# Side-chain changes in a minibinder against ribosomal protein bS6

The target was the bacterial small ribosomal subunit protein bS6.

Target sequence: MSVRKYELLFIVRPTLSDQEVAAFIEQVKGHIGNVGATLTQVQNLGRRQLAYEIDHVREGTYVLMHFEGNGVEIAELDRRLRVSDAVLRHIIIRIDEELKRAERMKRRRQRKAARRARAASRPAREGAKGKGGGGEEKA

Starting binder sequence: MTIQEKLERLTDASYDGFVDWLAENGYDERAFEDLDELYPAINKAVRIALLEDPDIDDPQKMLEIVKPELLRRIAQ

Folding the sequences together gives this model.
Amino acid sequence: MSVRKYELLFIVRPTLSDQEVAAFIEQVKGHIGNVGATLTQVQNLGRRQLAYEIDHVREGTYVLMHFEGNGVEIAELDRRLRVSDAVLRHIIIRIDEELKRAERMKRRRQRKAARRARAASRPAREGAKGKGGGGEEKA
Amino acid sequence: MTIQEKLERLTDASYDGFVDWLAENGYDERAFEDLDELYPAINKAVRIALLEDPDIDDPQKMLEIVKPELLRRIAQ
């Protein structure tokens, strides 16, 4: 049976105290279990400044959770988070195929580099392209 | 477009744009053989950006948002 891995990220409003955030985190853990998913990780990332203002606030508590499921759980979990007054923003994404996508992109870049190498062997007068001293900045 | 599809599209575009930017600014392409670590880092940066502003849809804007974090990671 194929198990999918998901990440839930959400931002809790700054009006909640640390105790209220902890209680809300327990509530969200309950939601994950209630929709039939299996919680595997919870991380309170702490209060952080937002890149820009959301809903008249510029700060919130970031929380990360990982869970496993088969995909049918996502719509209901998403709905419960959307209706929660404590949540400024949330995102639920699938993370178990990330390495496969990374390898695909690596291979695509390798083919692109090979095409550029063939093109670069053509005109002697192509001019000074700004490739700079590539290797000297590897440190 | 689902948030998952947007995440994947913007991650791929940010990866291409950042690697192109590095090459144009003198970084050796062989230094990126471990790009498997770079792609996950870009994906995580895009997740945070979309968490804060789910309406971002322009690959160039996304790259500009995530580039500072990526450059900080390379400096380590």

All structures and binding effects described here were computed, not measured.

## Trial 1: A41K

Binder A41, in helix 2, made no lasting contact with the target. The prediction marked A41K as probably a neutral change. The lysine found no partner either, so its charge presumably had little to act on. The starting design remained the incumbent, the best design so far and the basis for the next trial.

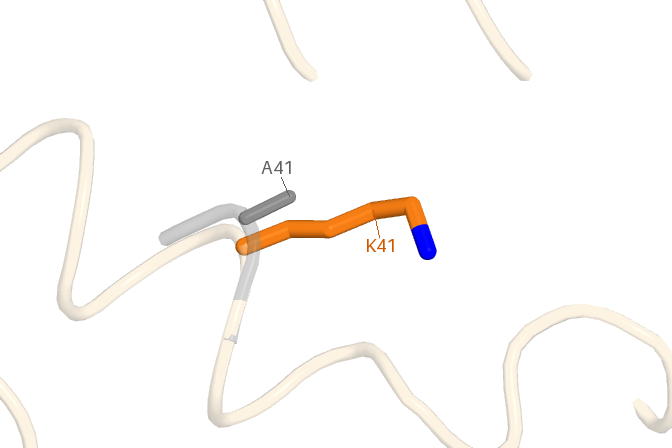
A41K, with no target residue near enough to draw; close-ups show old side chains in gray, new ones in orange and target residues in blue. Here and below, any dashes link polar atoms that lie close in one sampled model; the discussion ignores those that don't recur across predictions.

## Trial 2: L7S

L7, in binder helix 1, rested against target strand residue I93. Our calculations indicated that L7S favored complex formation, and it entered the incumbent. Serine only grazed I93, but farther along the helix, binder Y15, D16 and A23 gained contacts with target R109, K112 and R116, respectively. The smaller side chain may have let the helix settle better against the target.

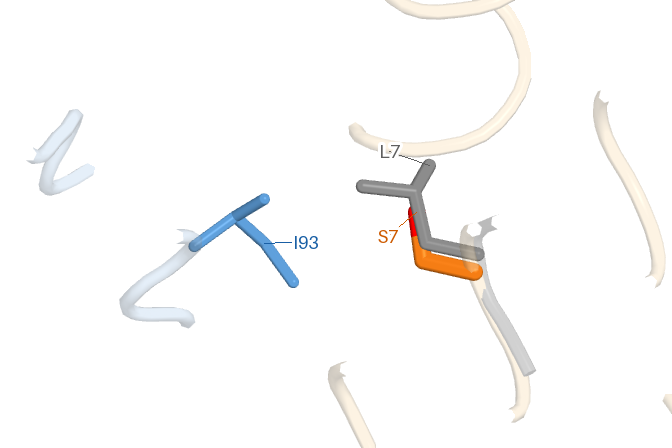
L7S beside target I93.

## Trial 3: R47K

R47, in binder helix 2, formed salt bridges with target E7 and E98 and lay against I93. In the model, R47K pushed binding essentially nowhere, and the incumbent stayed. Lysine kept these contacts and also reached target L9. Either long, positive side chain apparently suited this acidic spot.

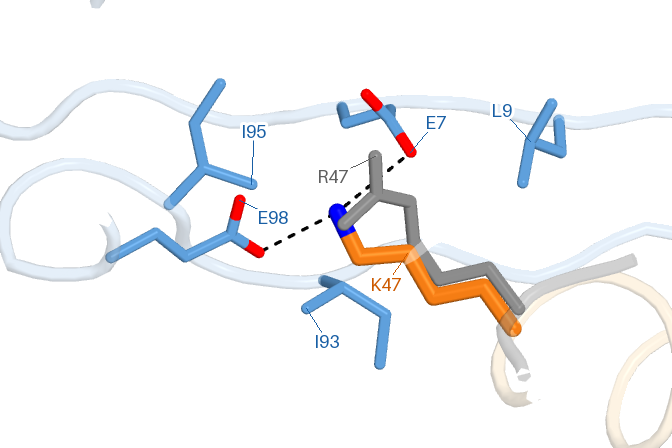
R47K with target E7, L9, I93, I95 and E98.

## Trial 4: D12E/N43G

In binder helix 1, D12 formed a salt bridge with target R104 and touched M105; in helix 2, N43 hydrogen-bonded to target E98. Introducing D12E/N43G was predicted to raise binding, and both changes were carried forward.

E12 retained the aspartate's contacts, while G43 only brushed E98. Binder K44, I48 and L51 gained packing with target L64, L9 and F10, respectively, although helix 1 lost polar links to target R109 and K112. Removing a side chain may have let helix 2 approach the strands, but neither change was tested alone.

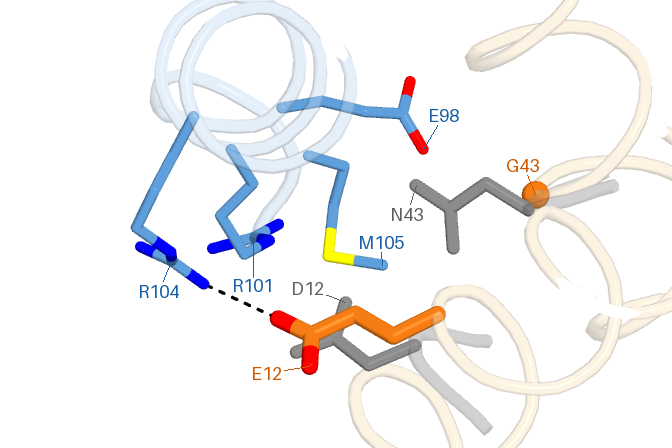
D12E/N43G with target E98, R101, R104 and M105.

## Trial 5: A41K

A41K was tried again on the updated incumbent, where binder A41 still had no regular target partner. The modelled variant was probably neither a better nor a worse binder and was not kept. Lysine again made no lasting contact, suggesting that this position lay outside the interface.

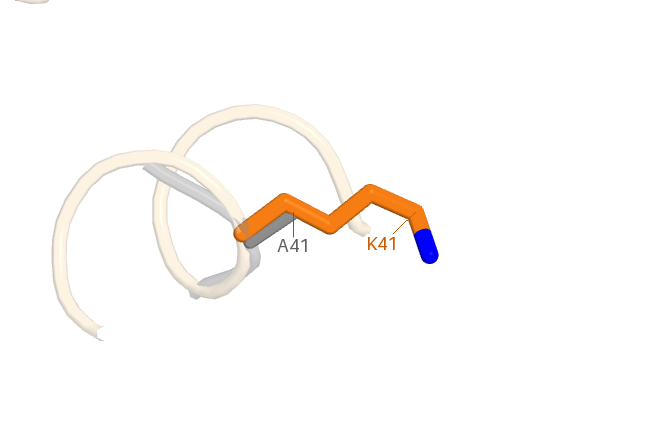
A41K, with no target residue within drawing range.

## Trial 6: Q4E

Q4, in binder helix 1, lay against target I93 and R94 and hydrogen-bonded to the R94 backbone. Our calculations indicated that Q4E disfavored complex formation, so Q4 stayed. Glutamate preserved the packing but lost the hydrogen bond. A glutamine amide can donate a hydrogen bond to a backbone carbonyl and a carboxylate cannot, which likely explained the difference.

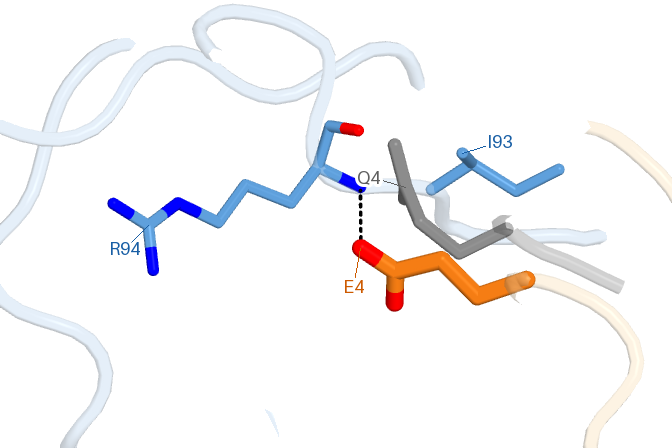
Q4E beside target I93 and R94.

## Trial 7: D20E/G43N

Binder D20, in helix 1, formed a salt bridge with target R109, while G43 skimmed target E98. D20E/G43N pushed predicted binding downward, and the incumbent held.

E20 lost its salt bridge. N43 recovered the hydrogen bond to E98, but binder K44 and I48 lost the packing with target L64 and L9 that had arrived with glycine. This fitted the idea that a side chain at 43 held helix 2 off the strands, though D20E could also have been responsible for the drop.

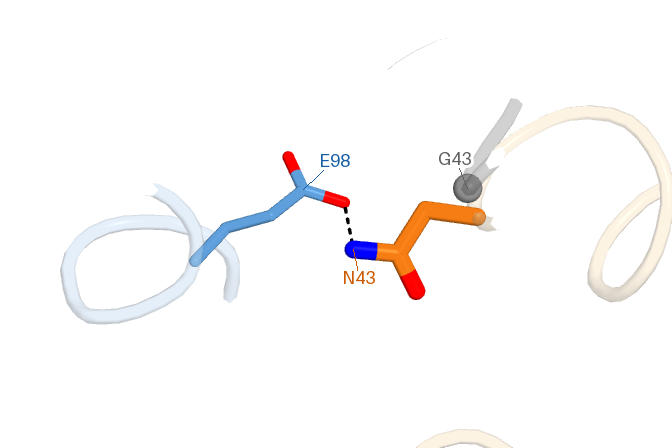
G43N beside target E98.

## Trial 8: K44F/I56F/K61A

K44, in binder helix 2, touched target L64; binder I56, in a loop, and K61, in helix 3, had no stable target contacts. Introducing K44F/I56F/K61A was predicted to raise binding, and this variant became the incumbent.

F44 spread across target E7, L9 and L64, F56 lightly touched target Y52, and A61 stayed clear. Binder D20 and E29 gained salt bridges with target K112 and R109, respectively. An aromatic ring covering the strands' leucines was a plausible source of the gain, but its contribution was not isolated.

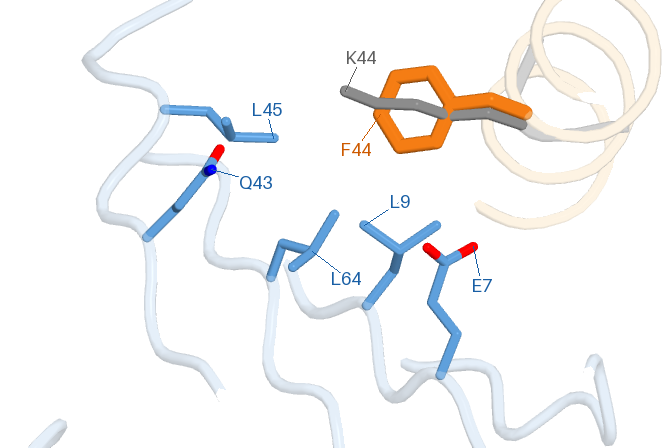
K44F with target E7, L9, Q43, L45 and L64.

## Trial 9: V19S/L50Q/L51M

Binder V19, in helix 1, leaned on target R109. In helix 2, L50 grazed target I91, and L51 nestled among target L9, I11, Y62, R89, H90 and I91. The prediction marked V19S/L50Q/L51M as probably a worse binder, and it was dropped.

All three positions kept their partners, and M51 added target F10, but binder E29 and D36 lost salt bridges with target R109. Those losses, or weaker hydrophobic packing by serine and glutamine, may have contributed.

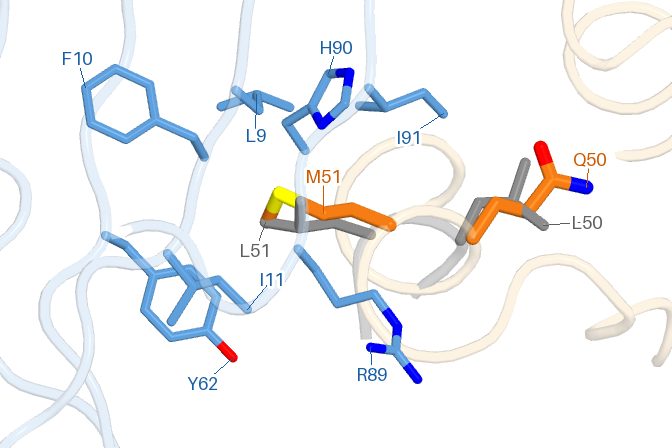
L51M and L50Q with target L9, F10, I11, Y62, R89, H90 and I91.

## Trial 10: A23L

A23, in binder helix 1, just reached target R116. Our calculations indicated that A23L was roughly neutral toward complex formation, so alanine stayed. Leucine lay against target K112, A113 and R116. Extra hydrophobic contact with this charged, probably exposed stretch of helix seemed to be worth little.

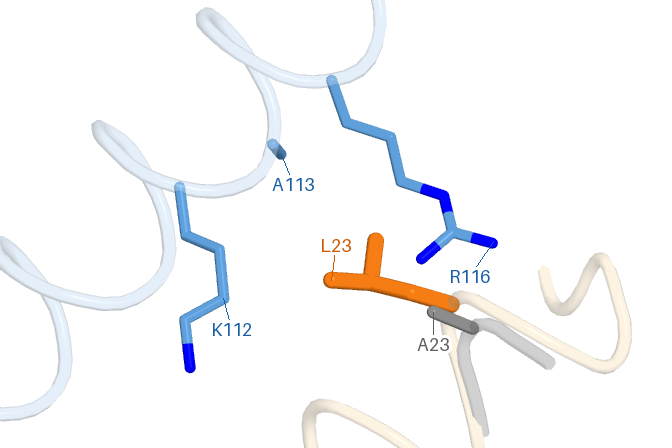
A23L with target K112, A113 and R116.

## Trial 11: P40H/R47Y

P40, in binder helix 2, brushed target E98 and L99, while R47 paired with target E7 and E98 and touched I93. P40H/R47Y pushed computed binding sharply downward, and neither change was kept.

H40 made only slight contact with E98. Y47 met target E7, I93 and I95 and hydrogen-bonded to E98, but the salt bridges were gone. Leaving those glutamates without a positive partner was a likely cost, although P40H may have added to it.

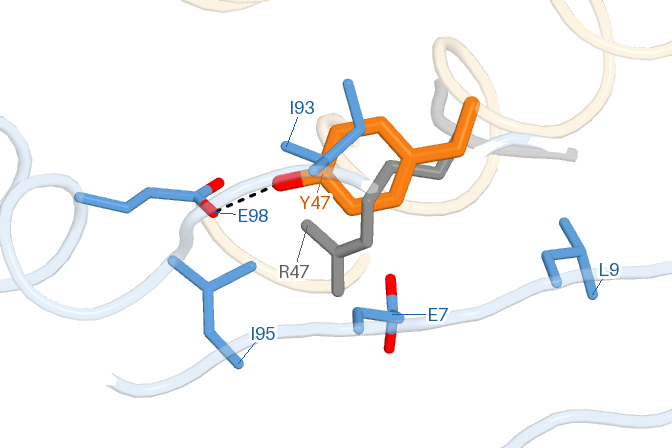
R47Y with target E7, L9, I93, I95 and E98.

## Trial 12: R47W

This trial changed only binder R47, the partner of target E7, I93 and E98. Introducing R47W was predicted to lower binding greatly, and arginine stayed. Tryptophan touched the same residues plus target I95, yet formed no salt bridges, and binder F44 lost contact with E7. Given the earlier tolerance of lysine, the position appeared to need positive charge more than a broad ring.

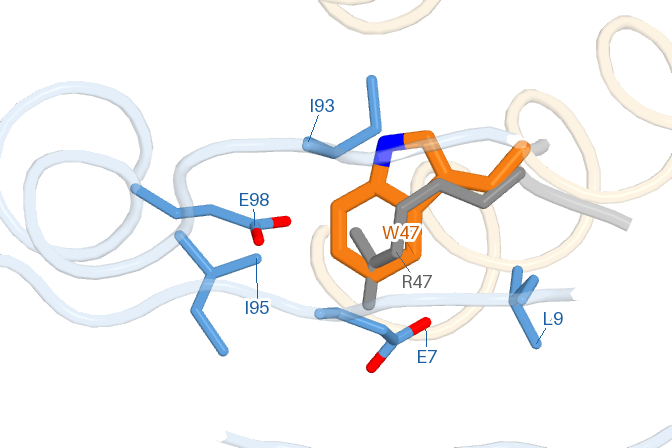
R47W with target E7, L9, I93, I95 and E98.

## Trial 13: Q4A/D20H/F32Q

Binder Q4 touched target I93 and hydrogen-bonded to the R94 backbone, D20 paired with target K112, and F32, in helix 2, rested on target R109. The modelled Q4A/D20H/F32Q variant was probably a much worse binder and was set aside.

A4 retained only a glancing contact with I93, H20 lost its partner, and Q32 exchanged packing for a backbone hydrogen bond to R109. Losing the bond to R94 echoed Q4E, but any of these changes could have mattered.

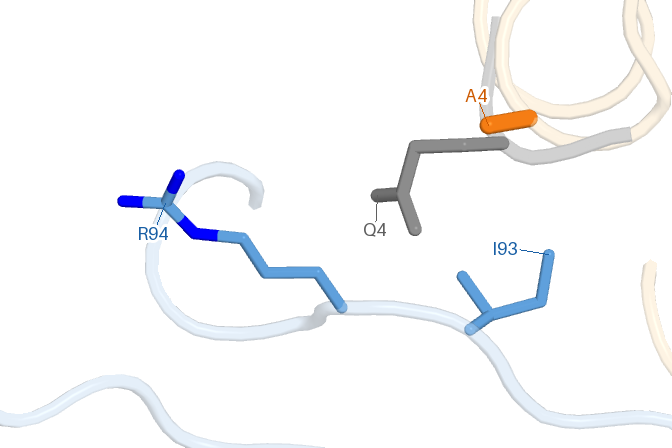
Q4A beside target I93 and R94.

## Trial 14: E12Q/E29Y/L50F

Binder E12 paired with target R104 and touched M105, E29 in helix 2 paired with target R109, and L50 skimmed target I91. Our calculations indicated that E12Q/E29Y/L50F strongly disfavored complex formation, leaving the incumbent in place.

The binder moved on the target. F50 settled against I91, but Q12 and Y29 had no lasting contacts, and binder Q4 let go of target R94. Removing acids that faced the basic helix may have loosened the binder, or the larger F50 may have displaced it.

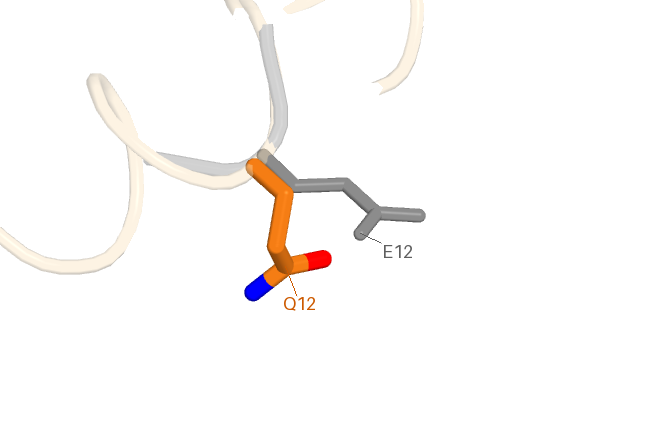
E12Q, with the old binder overlaid on the new pose and no target residue near enough to draw.

## Trial 15: Y15E/L51I

Y15, in binder helix 1, lay against target M105 and hydrogen-bonded to R109, while L51 occupied the patch around target L9, I11, Y62 and I91. In the model, Y15E/L51I pushed binding far downward, and it was discarded.

E15 paired with target R101 instead, while binder E8 and E12 lost their salt bridges with target R101 and R104. I51 kept most of the patch and gained target F10 and a backbone hydrogen bond to R89, but lost Y62. The missing ring at 15, the different branching at 51, or both could have been responsible.

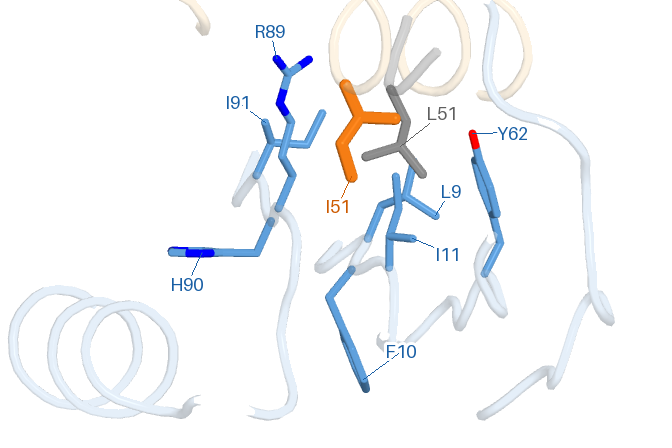
L51I with target L9, F10, I11, Y62, R89, H90 and I91.

## Trial 16: Y39R

Y39, in binder helix 2, lay along target E98, A102 and M105. Introducing Y39R was predicted to lower binding markedly, so tyrosine stayed. The arginine ended up near the like charge of target R101, and the binder adopted a different pose, losing its Q4 contact with target R94 and its E8 packing with R101. Lost aromatic packing and charge repulsion probably acted together.

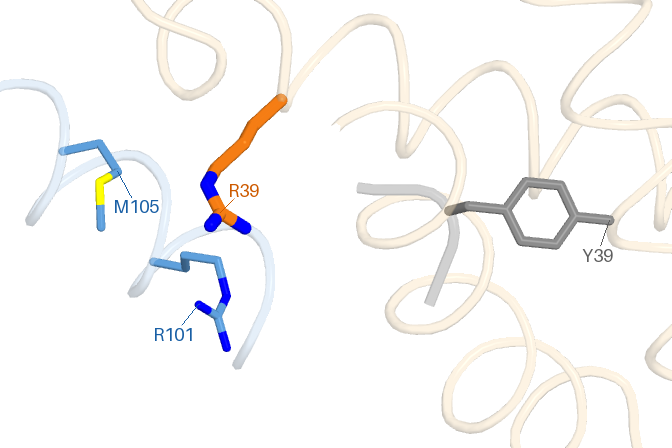
Y39R with target R101 and M105, the old binder overlaid on the new pose.

## Trial 17: R47E/L51Q

Binder R47 bridged target E7 and E98, and L51 sat in the largely hydrophobic patch around target L9, I11 and I91. The prediction marked R47E/L51Q as probably a far worse binder, and it was not adopted. The variant could not be placed reliably, so its contacts were unknown. An acid facing glutamates and a polar amide in a hydrophobic patch were both plausible causes.

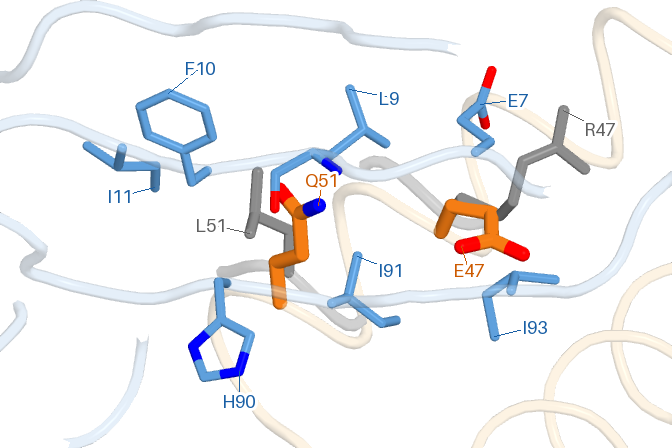
L51Q and R47E, overlaid on the earlier design's pose, with target E7, L9, F10, I11, H90, I91 and I93.

## Trial 18: F44L/D53P

Binder F44 covered target E7, L9 and L64, and binder loop residue D53 touched target Y52. Our calculations indicated that F44L/D53P strongly disfavored complex formation, and the incumbent remained.

L44 kept L9 and L64 but no longer reached E7, while P53 touched target Y52 and I54. Binder F32 and D36 lost contacts with target R109. Leucine may have covered the strands less well, or proline may have strained the loop; the trial could not separate these possibilities.

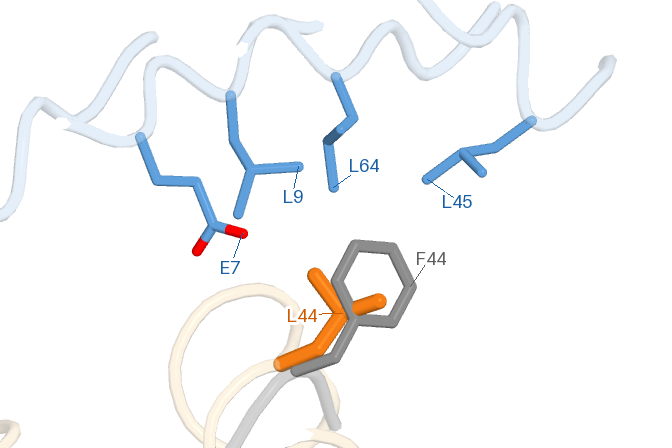
F44L with target E7, L9, L45 and L64.

## Trial 19: E12L/D20L/E52K

Binder E12 and D20 formed salt bridges with target R104 and K112, respectively, and E52, in helix 2, hydrogen-bonded to target Y62. E12L/D20L/E52K pushed predicted binding downward and was not carried forward.

Neither leucine held a target contact. K52 stayed against Y62 but lost that hydrogen bond, gaining a backbone one with target R89. Binder E8 also lost target R101. Stripping acids from the face that met the basic helix was a likely cause, though E52K may have contributed.

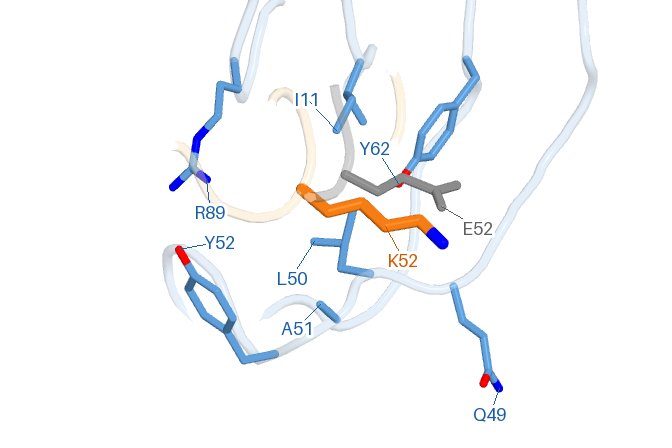
E52K with target I11, Q49, L50, A51, Y52, Y62 and R89.

## The resulting design

The best design overall came from trial 8 and carried L7S/D12E/N43G/K44F/I56F/K61A. It was predicted to bind far better than the starting design, and its interface was modelled with confidence.

Final binder sequence: MTIQEKSERLTEASYDGFVDWLAENGYDERAFEDLDELYPAIGFAVRIALLEDPDFDDPQAMLEIVKPELLRRIAQ

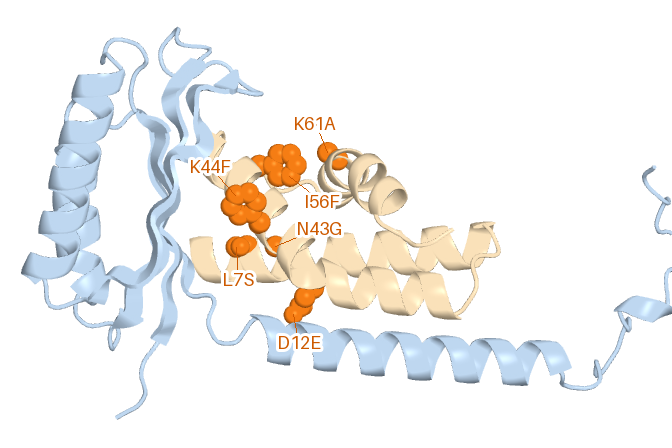
The whole final complex, with the target in pale blue, the binder in pale orange and side chains that differ from the start as orange spheres.

## What the predictions favored

On the target's strands, the predictions favored hydrophobic cover beside well-placed polar groups. Binder F44, I48 and L51 covered the surface around target L9, I11, Y62, L64 and I91, although the preferences for F44 and L51 rested on combined changes. Single changes gave firmer evidence for a long, positive side chain at binder position 47, facing target E7 and E98, and for glutamine at 4, bonding to the target R94 backbone. Small residues suited binder position 7 and, less certainly, 43.

Along the target's basic helix, the predictions favored acids interspersed with aromatic rings. Binder E8, E12, D16 and D20 paired with target R101, R104, R108 and K112, respectively, while binder E29 and D36 met target R109. Binder Y15 and Y39 lay against target M105, and binder F32 against R109.

The clearest changes to avoid were tryptophan at binder position 47, arginine at 39 and glutamate at 4. Combinations that removed acids facing the basic helix also lowered predicted binding. Lysine at 41 and leucine at 23 brought no computed benefit, and the latter showed that added contacts alone did not make a better design.